The binder covers a stretch of strands and adjoining loops on the copper resistance protein CopC from Acetobacteraceae, a surface that mixes charged side chains with nonpolar patches. It is a nanobody of 123 residues, numbered sequentially along the chain rather than by an antibody scheme. All structures and binding outcomes here are computed, not measured.

Target sequence: MNSQPGADATTAAPGDIELRFSEAPLARLSGVELQTASGAVIPVSSKGMDKNMLVVIPQHPLKTGSYTVKWHVVTADTHRTQGAFAFTVR

Starting binder, the initial lead: QVQLVESGGGLVQAGGSLRLSCAASGSTSSWKRMGWYRQAPGKERELVAAILSDGDTIYADSVKGRFTISRDNAKNTVYLQMNSLKPEDTAVYYCNFIGKDGDNDFDNRNSYWGKGTPVTVSS

Computed backbone of the complex, before any changes:
């Protein structure tokens, strides 16, 4: 999995968060959660794009601070993968 | 140098319709996302609708079935058709365009905002 912002990046507030996977996720069984550093869940909308990417759009533009992205993916062959990464908005 | 210009806001009675437009000038770039946010007095700016580079759309739950986002890529323009308007839709509406990232986005300035167009829905 590759992301934009990248893991541990410090960046200006991203308009969206992109996760690209090596195999296409089953969108119904896959998900992404965005949290503040304290663990509070931030509302987002997400959508699959280009077969193998999930685009995540925060409901509210992100403020300065640190964020954790937690993701889980199920592929057509029923493999489950999951992970997390963090980034900072300066 | 990109400038976003919104138009189409105004005063309308509940149940009415408005169509917002936002055009990007000074750029020939492809956009990976075009969208609309709104901010009511005393509230945070919130996503209303977005259209992705592949044409897929995202809507806030509060506007689904009433609002339709569309675009004209040749004109670098996004539209928001707002039907069945409610007093709760009263806000300043902002367009937001996100450019495709370059490998050398030194300043991370790939997100652009308009100045906003006010919409007032009277009961």
């Amino acid at each position: 999995m590759n992301s934009q912002p990248g893991a541990d990046a410090t960046t200006a507030a991203p308009g969206d968060i992109e996760l690209r996977f090596s195999e296409a996720p089953l969108a119904r069984l896959s998900g992404v959660e965005l949290q503040t550093a304290s663990g509070a869940v931030i509302p987002v909308s997400s959508k699959g794009m280009d077969k193998n990417m999930l685009v995540v759009i925060p409901q509210h533009p992100l403020k300065t601070g640190s964020y954790t992205v937690k993701w889980h993916v199920v592929t057509a062959d029923t493999h489950r993968t999951q992970g997390a990464f963090a980034f900072t908005v300066r | 140098q990109v400038q976003l210009v919104e138009s189409g806001g105004g005063l309308v009675q509940a149940g009415g319709s408005l169509r917002l437009s936002c055009a990007a000038s000074g750029s020939t770039s492809s956009w990976k996302r075009m969208g609309w946010y709104r901010q009511a007095p005393g509230k945070e700016r919130e996503l209303v609708a977005a259209i992705l580079s592949d044409g897929d759309t995202i809507y806030a739950d509060s506007v689904k079935g009433r609002f339709t986002i569309s675009r004209d890529n040749a004109k670098n323009t996004v539209y928001l058709q707002m039907n069945s308007l409610k007093p709760e839709d009263t806000a300043v509406y902002y367009c937001n365009f996100i450019g495709k990232d370059g490998d050398n986005d030194f300043d991370n300035r790939n997100s652009y905002w308009g100045k906003g167009t006010p919409v007032t829905v009277s009961s």

At the start, the binder's CDR1 loop faces target Gly15, Asp16, Glu18 and Ile57, and CDR2 lies over target Lys47, Met49 and Ile57. The framework meets target Gln59, His60, Pro61 and Lys63. Every replacement is made in the binder, starting from the current lead.

With serine 53 to arginine and arginine 109 to aspartate, the interaction is predicted to gain strength over the starting binder. In CDR2, Ser53 only grazes target Met49, whereas arginine rests against it and forms a salt bridge with target Asp50. That pairing may outweigh the like charges now placed near target Arg20 and, by Asp109 in CDR3, near target Glu18. This design becomes the current lead.

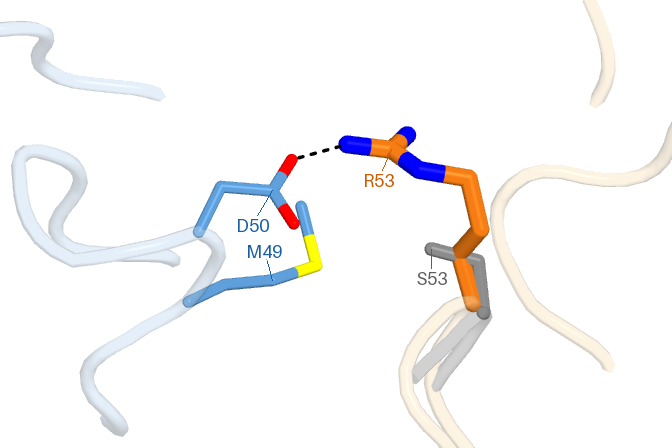
Serine 53 to arginine beside target Met49 and Asp50, with the old side chain gray, the new one orange and target residues blue. Each close-up shows one of several predicted models, with close polar atoms joined by dashes; the discussion ignores those that don't recur across predictions.

Against the current lead, the design carrying tryptophan 31 to isoleucine, arginine 33 to tyrosine and serine 111 to glutamate is computed to be much worse. Tyr33 in CDR1 hydrogen-bonds to the backbone of target Gly15 but cannot keep arginine's salt bridge to target Asp16, a plausible cause. Position 31 has no stable contact either way, and Glu111 only brushes the target.

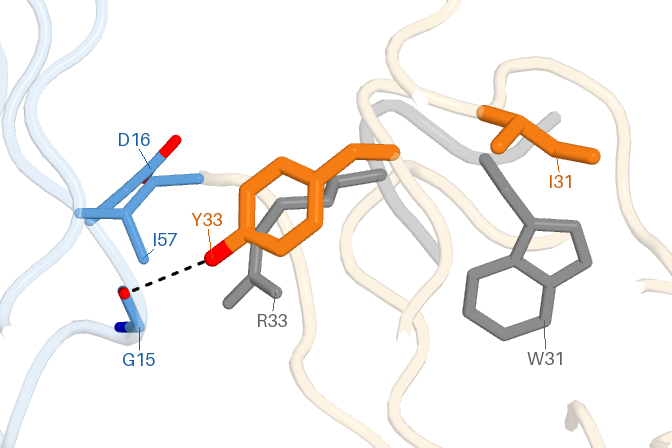
Arginine 33 to tyrosine and tryptophan 31 to isoleucine, with target Gly15, Asp16 and Ile57.

Versus the current lead, a design with arginine 33 to tyrosine, arginine 53 to serine and aspartate 54 to glycine is predicted to bind far worse. It yields no reliable model of the complex, so its contacts are unknown. It does remove the arginines that pair with target Asp16 and Asp50.

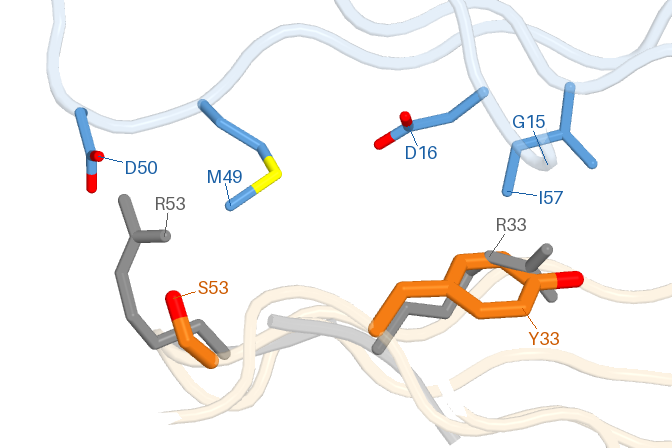
Arginine 33 to tyrosine and arginine 53 to serine, with target Gly15, Asp16, Met49, Asp50 and Ile57.

Together, isoleucine 98 to glycine, aspartate 107 to arginine and serine 111 to glutamate, all in CDR3, improve predicted binding. Gly98 gives up contact with target Gly15, but Arg33 and Glu111 now lie against that residue, and Glu111 hydrogen-bonds to its backbone despite the nearby target Asp16. Arg107 loses a backbone hydrogen bond to target Gln4. Removing the isoleucine may let the neighbors settle around Gly15. All three replacements enter the current lead.

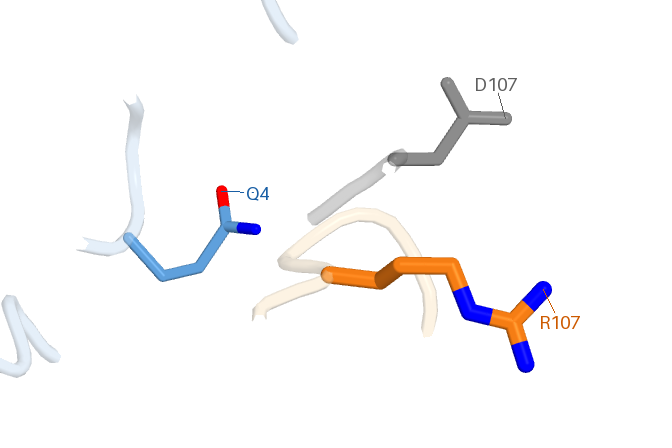
Aspartate 107 to arginine, with target Gln4.

For arginine 33 to lysine with aspartate 54 to valine, predicted binding is sharply down. Lys33 keeps the charge and stays against target Gly15 and Ile57, yet forms no salt bridge with target Asp16, which suggests that arginine's reach and geometry matter. Val54 still touches target Met49 but loses a hydrogen bond to the backbone of target Asp50.

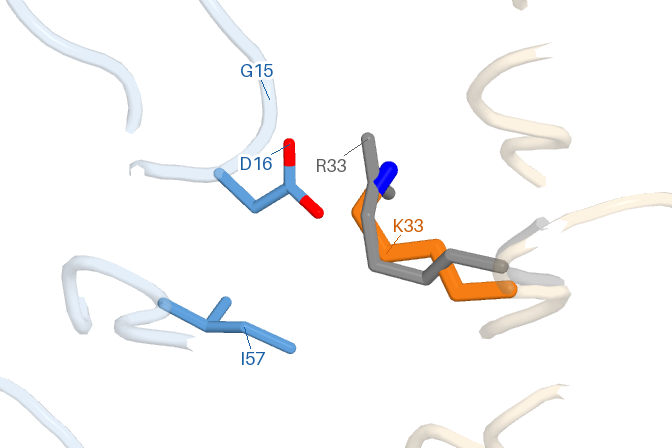
Arginine 33 to lysine, with target Gly15, Asp16 and Ile57.

With leucine 52 to phenylalanine, phenylalanine 106 to aspartate and glutamate 111 to serine, the modelled interaction keeps about the strength of the current lead. The binder shifts, and Phe52 in CDR2 retains target Lys47 and Met49 while exchanging Val55 for Ile57. Ser111 loses the hydrogen bond to target Gly15, perhaps offset by a new salt bridge from binder Asp54 to target Lys47. Phe106 has no stable contact to lose here. The current lead is retained.

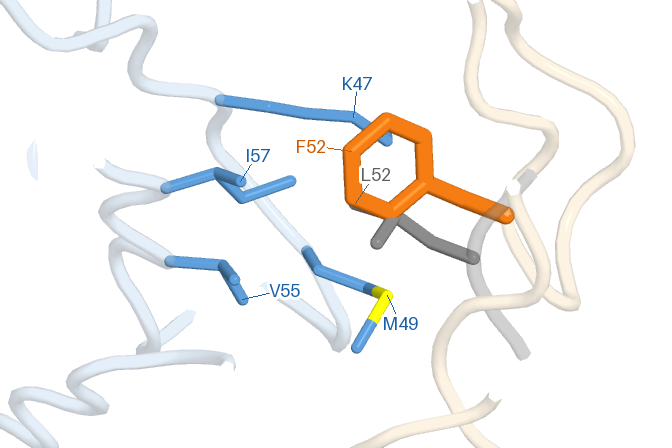
Leucine 52 to phenylalanine, with target Lys47, Met49, Val55 and Ile57.

The combination of tryptophan 31 to isoleucine, aspartate 56 to glutamine and glycine 99 to valine is computed to be better than the current lead. Asp56 in CDR2 makes only glancing contact, while the longer glutamine lies along target Lys47 and hydrogen-bonds to the backbone of target Gly48. Its amide can donate a hydrogen bond, as a carboxylate cannot. This is the likeliest source of the gain, since positions 31 and 99 stay off the interface. This design becomes the current lead.

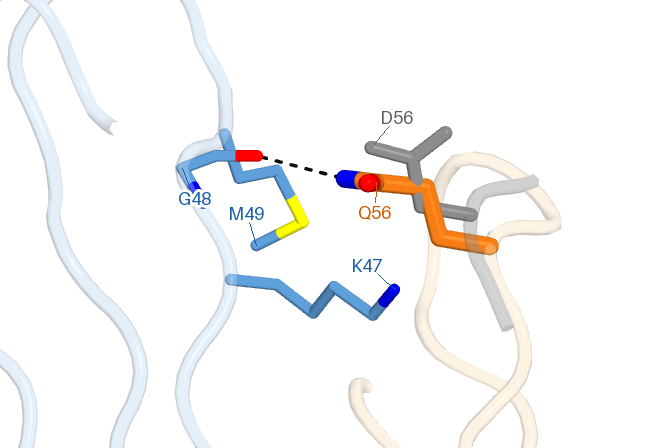
Aspartate 56 to glutamine, with target Lys47, Gly48 and Met49.

Versus the current lead, a design with arginine 53 to leucine, glutamine 56 to leucine and phenylalanine 106 to tryptophan is predicted to bind worse. The leucines can form neither the salt bridge to target Asp50 nor the hydrogen bond to target Gly48. Phe106 in CDR3, which in the current lead now rests on target Asn2, Ser3, Gln4 and Arg20, gives way to a tryptophan with no lasting contact. Any of these losses could contribute.

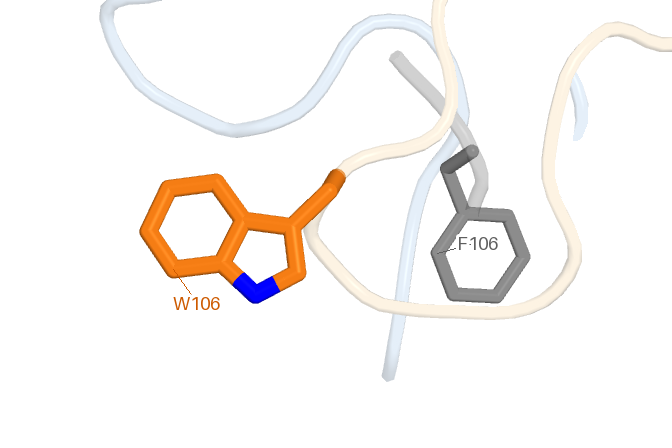
Phenylalanine 106 to tryptophan, with the old binder laid onto the new pose and no target residue close enough to draw.

Leucine 52 to aspartate with threonine 57 to arginine severely impairs predicted binding. Leu52 lies against target Lys47 and Val55, but neither new side chain holds a contact, and the binder shifts. A carboxylate probably suits this largely nonpolar seat poorly, although Arg57 may share the blame.

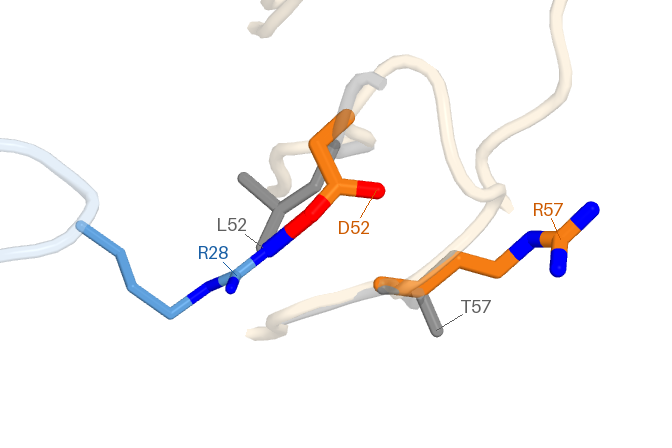
Leucine 52 to aspartate and threonine 57 to arginine, with the old binder laid onto the new pose and target Arg28 drawn.

For leucine 52 to valine, aspartate 54 to lysine and phenylalanine 106 to tryptophan, predicted binding is down. The shorter Val52 touches target Met49 and Val55 but misses Lys47. Lys54 moves from target Met49 to Asp50 without forming a salt bridge, and Trp106 keeps only target Ser3. Binder Gln56 also loses its hydrogen bond, so the cost appears spread out.

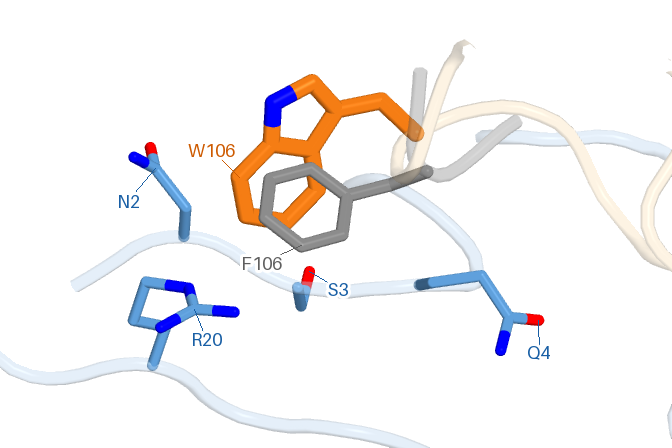
Phenylalanine 106 to tryptophan, with target Asn2, Ser3, Gln4 and Arg20.

With lysine 32 to arginine, arginine 33 to asparagine and glutamate 111 to asparagine, the interaction is expected to lose much of its strength. Arg32 preserves lysine's salt bridges to target Asp16 and Glu18, and Asn111 keeps the hydrogen bond to target Gly15. Asn33 offers only neutral hydrogen bonds to the acidic pair and no longer reaches target Gly15 or Ile57, making it the main suspect.

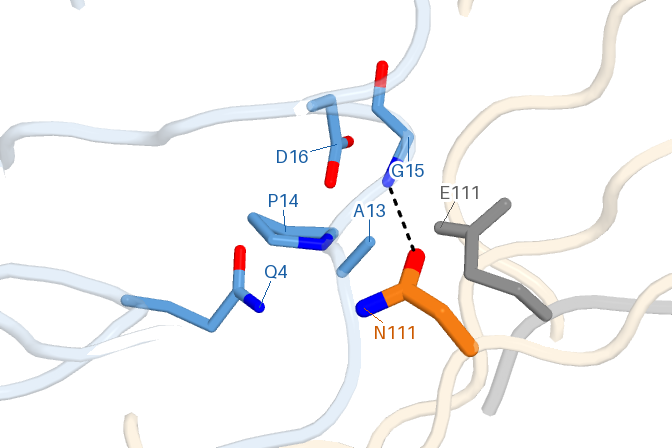
Glutamate 111 to asparagine, with target Gln4, Ala13, Pro14, Gly15 and Asp16.

Against the current lead, alanine 50 to serine, glutamine 56 to histidine and isoleucine 58 to phenylalanine give a worse computed result. Position 50 only skims target Ile57 either way. His56 stays on target Lys47 but loses the hydrogen bond to Gly48. Phe58 in CDR2 keeps isoleucine's contacts with target Ser45, Lys47 and Ile57 and adds Ser46, but its bulk may displace binder Arg33 and Leu52, both of which lose contacts.

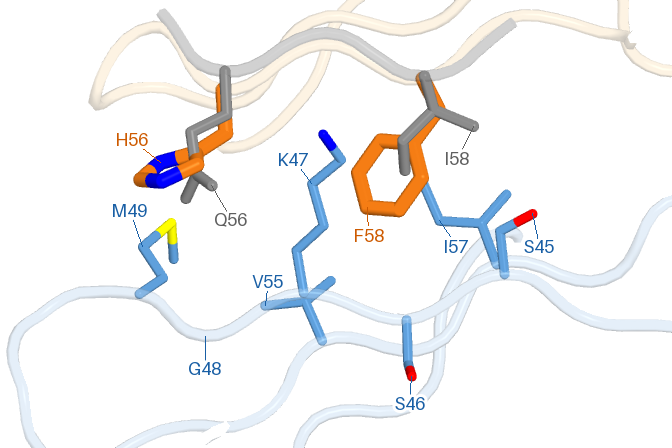
Isoleucine 58 to phenylalanine and glutamine 56 to histidine, with target Ser45, Lys47, Gly48 and Ile57 among the residues drawn.

Versus the current lead, a design with lysine 32 to histidine, glutamine 56 to asparagine and isoleucine 58 to glycine is predicted to bind far worse. His32 trades the salt bridges to target Asp16 and Glu18 for hydrogen bonds. Asn56 still bonds to target Gly48 but leaves Lys47, and Gly58 uncovers target Ser45 and Ile57. Charge pairing and surface coverage probably both suffer.

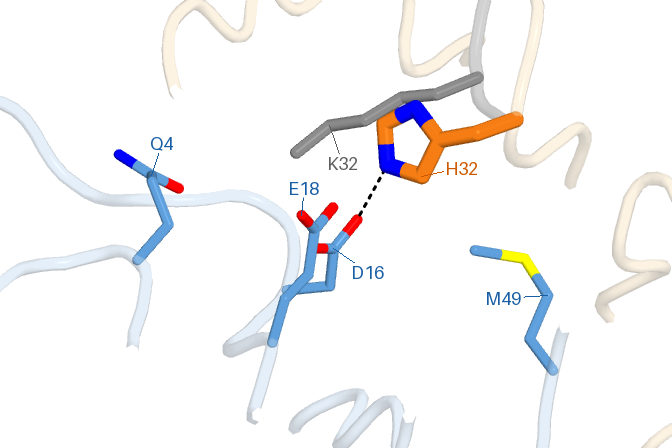
Lysine 32 to histidine, with target Gln4, Asp16, Glu18 and Met49.

Lysine 32 to arginine with arginine 33 to tyrosine impairs predicted binding. Arg32 again keeps the salt bridges, while Tyr33 loses both the bridge to target Asp16 and the contact with target Ile57. A positive charge next door does not seem to make up for Arg33.

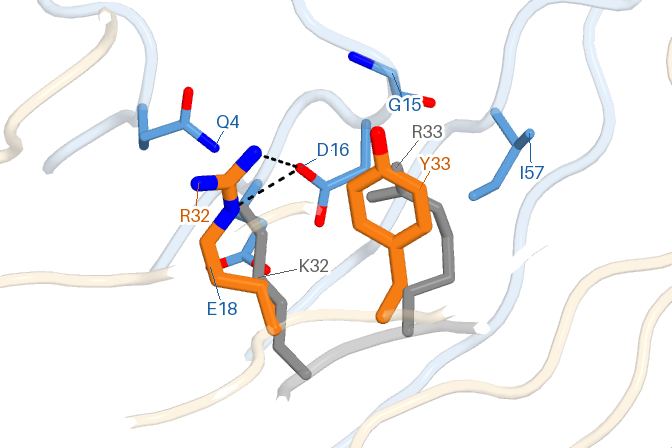
Arginine 33 to tyrosine and lysine 32 to arginine, with target Gly15, Asp16, Glu18 and Ile57.

For leucine 52 to tyrosine, isoleucine 58 to glutamine and glutamate 111 to glutamine, predicted binding is down. Each new side chain makes hydrogen bonds to the target: Tyr52 to Asp16, Gln58 to Ser45, and Gln111 to the backbone of Ala13 and Pro14. However, target Lys47 loses contact with binder positions 52 and 56, and binder Arg53 loses its salt bridge. The new bonds may not repay the burial of polar groups and the disturbed packing.

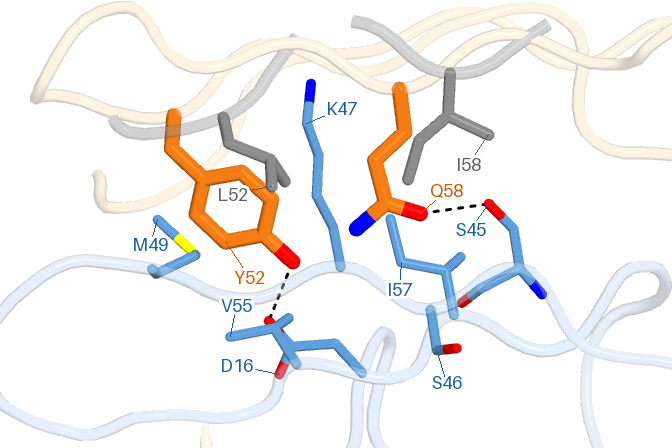
Leucine 52 to tyrosine and isoleucine 58 to glutamine, with target Asp16, Ser45, Lys47, Val55 and Ile57 among the residues drawn.

With arginine 53 to lysine and isoleucine 58 to valine, the modelled interaction roughly matches the current lead in strength. Lys53 forms no salt bridge with target Asp50, and Val58 keeps target Ser45 and Lys47 but not Ile57. Those contacts therefore seem dispensable when charge and nonpolar character are preserved. The current lead is retained.

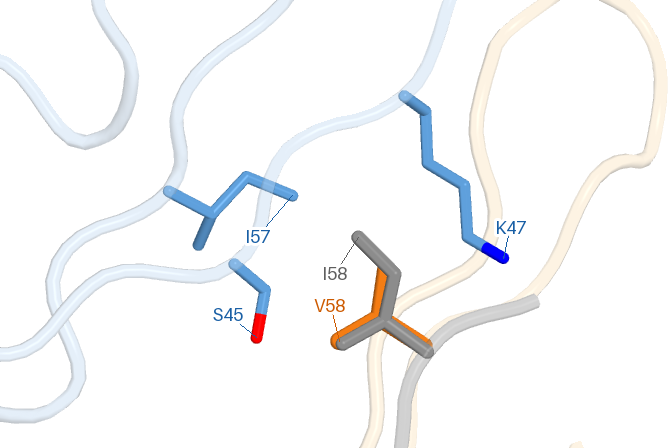
Isoleucine 58 to valine, with target Ser45, Lys47 and Ile57.

The design combining leucine 52 to glutamine, threonine 57 to serine and isoleucine 58 to threonine is computed to be much worse than the current lead. Gln52 leaves target Lys47 and Val55 for Met49, while Ser57, like the threonine, only grazes target Lys47. Thr58 is about the size of the tolerated valine yet hardly engages the target, suggesting that polarity is the problem on this patch.

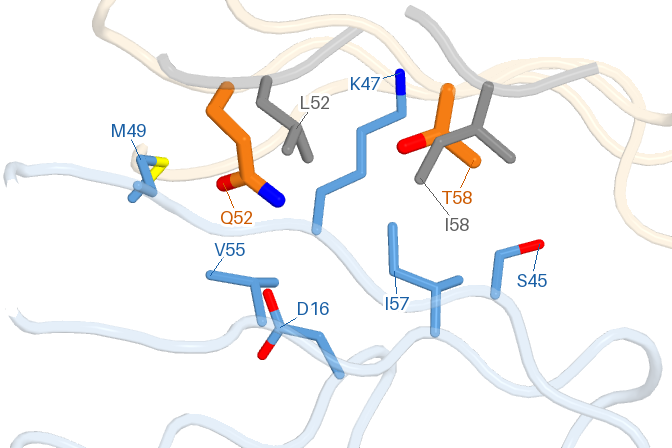
Leucine 52 to glutamine and isoleucine 58 to threonine, with target Ser45, Lys47, Met49, Val55 and Ile57 among the residues drawn.

The best design overall is the seventh, which has a confidently modelled interface and is predicted to bind far better than the start. It carries Ile31, Arg53, Gln56, Gly98, Val99, Arg107, Asp109 and Glu111, none of them tested alone.

Final sequence: QVQLVESGGGLVQAGGSLRLSCAASGSTSSIKRMGWYRQAPGKERELVAAILRDGQTIYADSVKGRFTISRDNAKNTVYLQMNSLKPEDTAVYYCNFGVKDGDNDFRNDNEYWGKGTPVTVSS

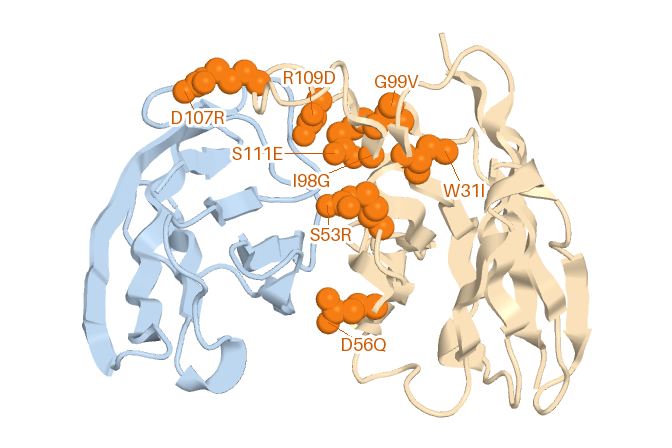
The final complex, with the target pale blue, the binder pale orange and side chains that differ from the start as orange spheres.

The predictions favor a binder that meets target Asp16 and Glu18 with Lys32 and Arg33. Every design that replaces Arg33 fares worse, even with lysine. In CDR2 they favor nonpolar side chains over target Lys47, Val55 and Ile57: leucine or possibly phenylalanine at 52, and isoleucine or valine at 58. They also favor a positive charge at 53 near target Asp50, aspartate retained at 54, and glutamine at 56, which both covers target Lys47 and bonds to the Gly48 backbone.

In CDR3, the favored design has Glu111 against target Gly15 and Phe106 on the target's N-terminal strand, though an earlier lead tolerates losing both. Framework Tyr37, Glu44, Arg45, Leu47 and Trp113 hold target Gln59 to Lys63 and are never varied. With the caution that all replacements come in groups, the predictions argue against polar side chains at 52 and 58, uncharged ones at 32, 33 and 53, and tryptophan at 106.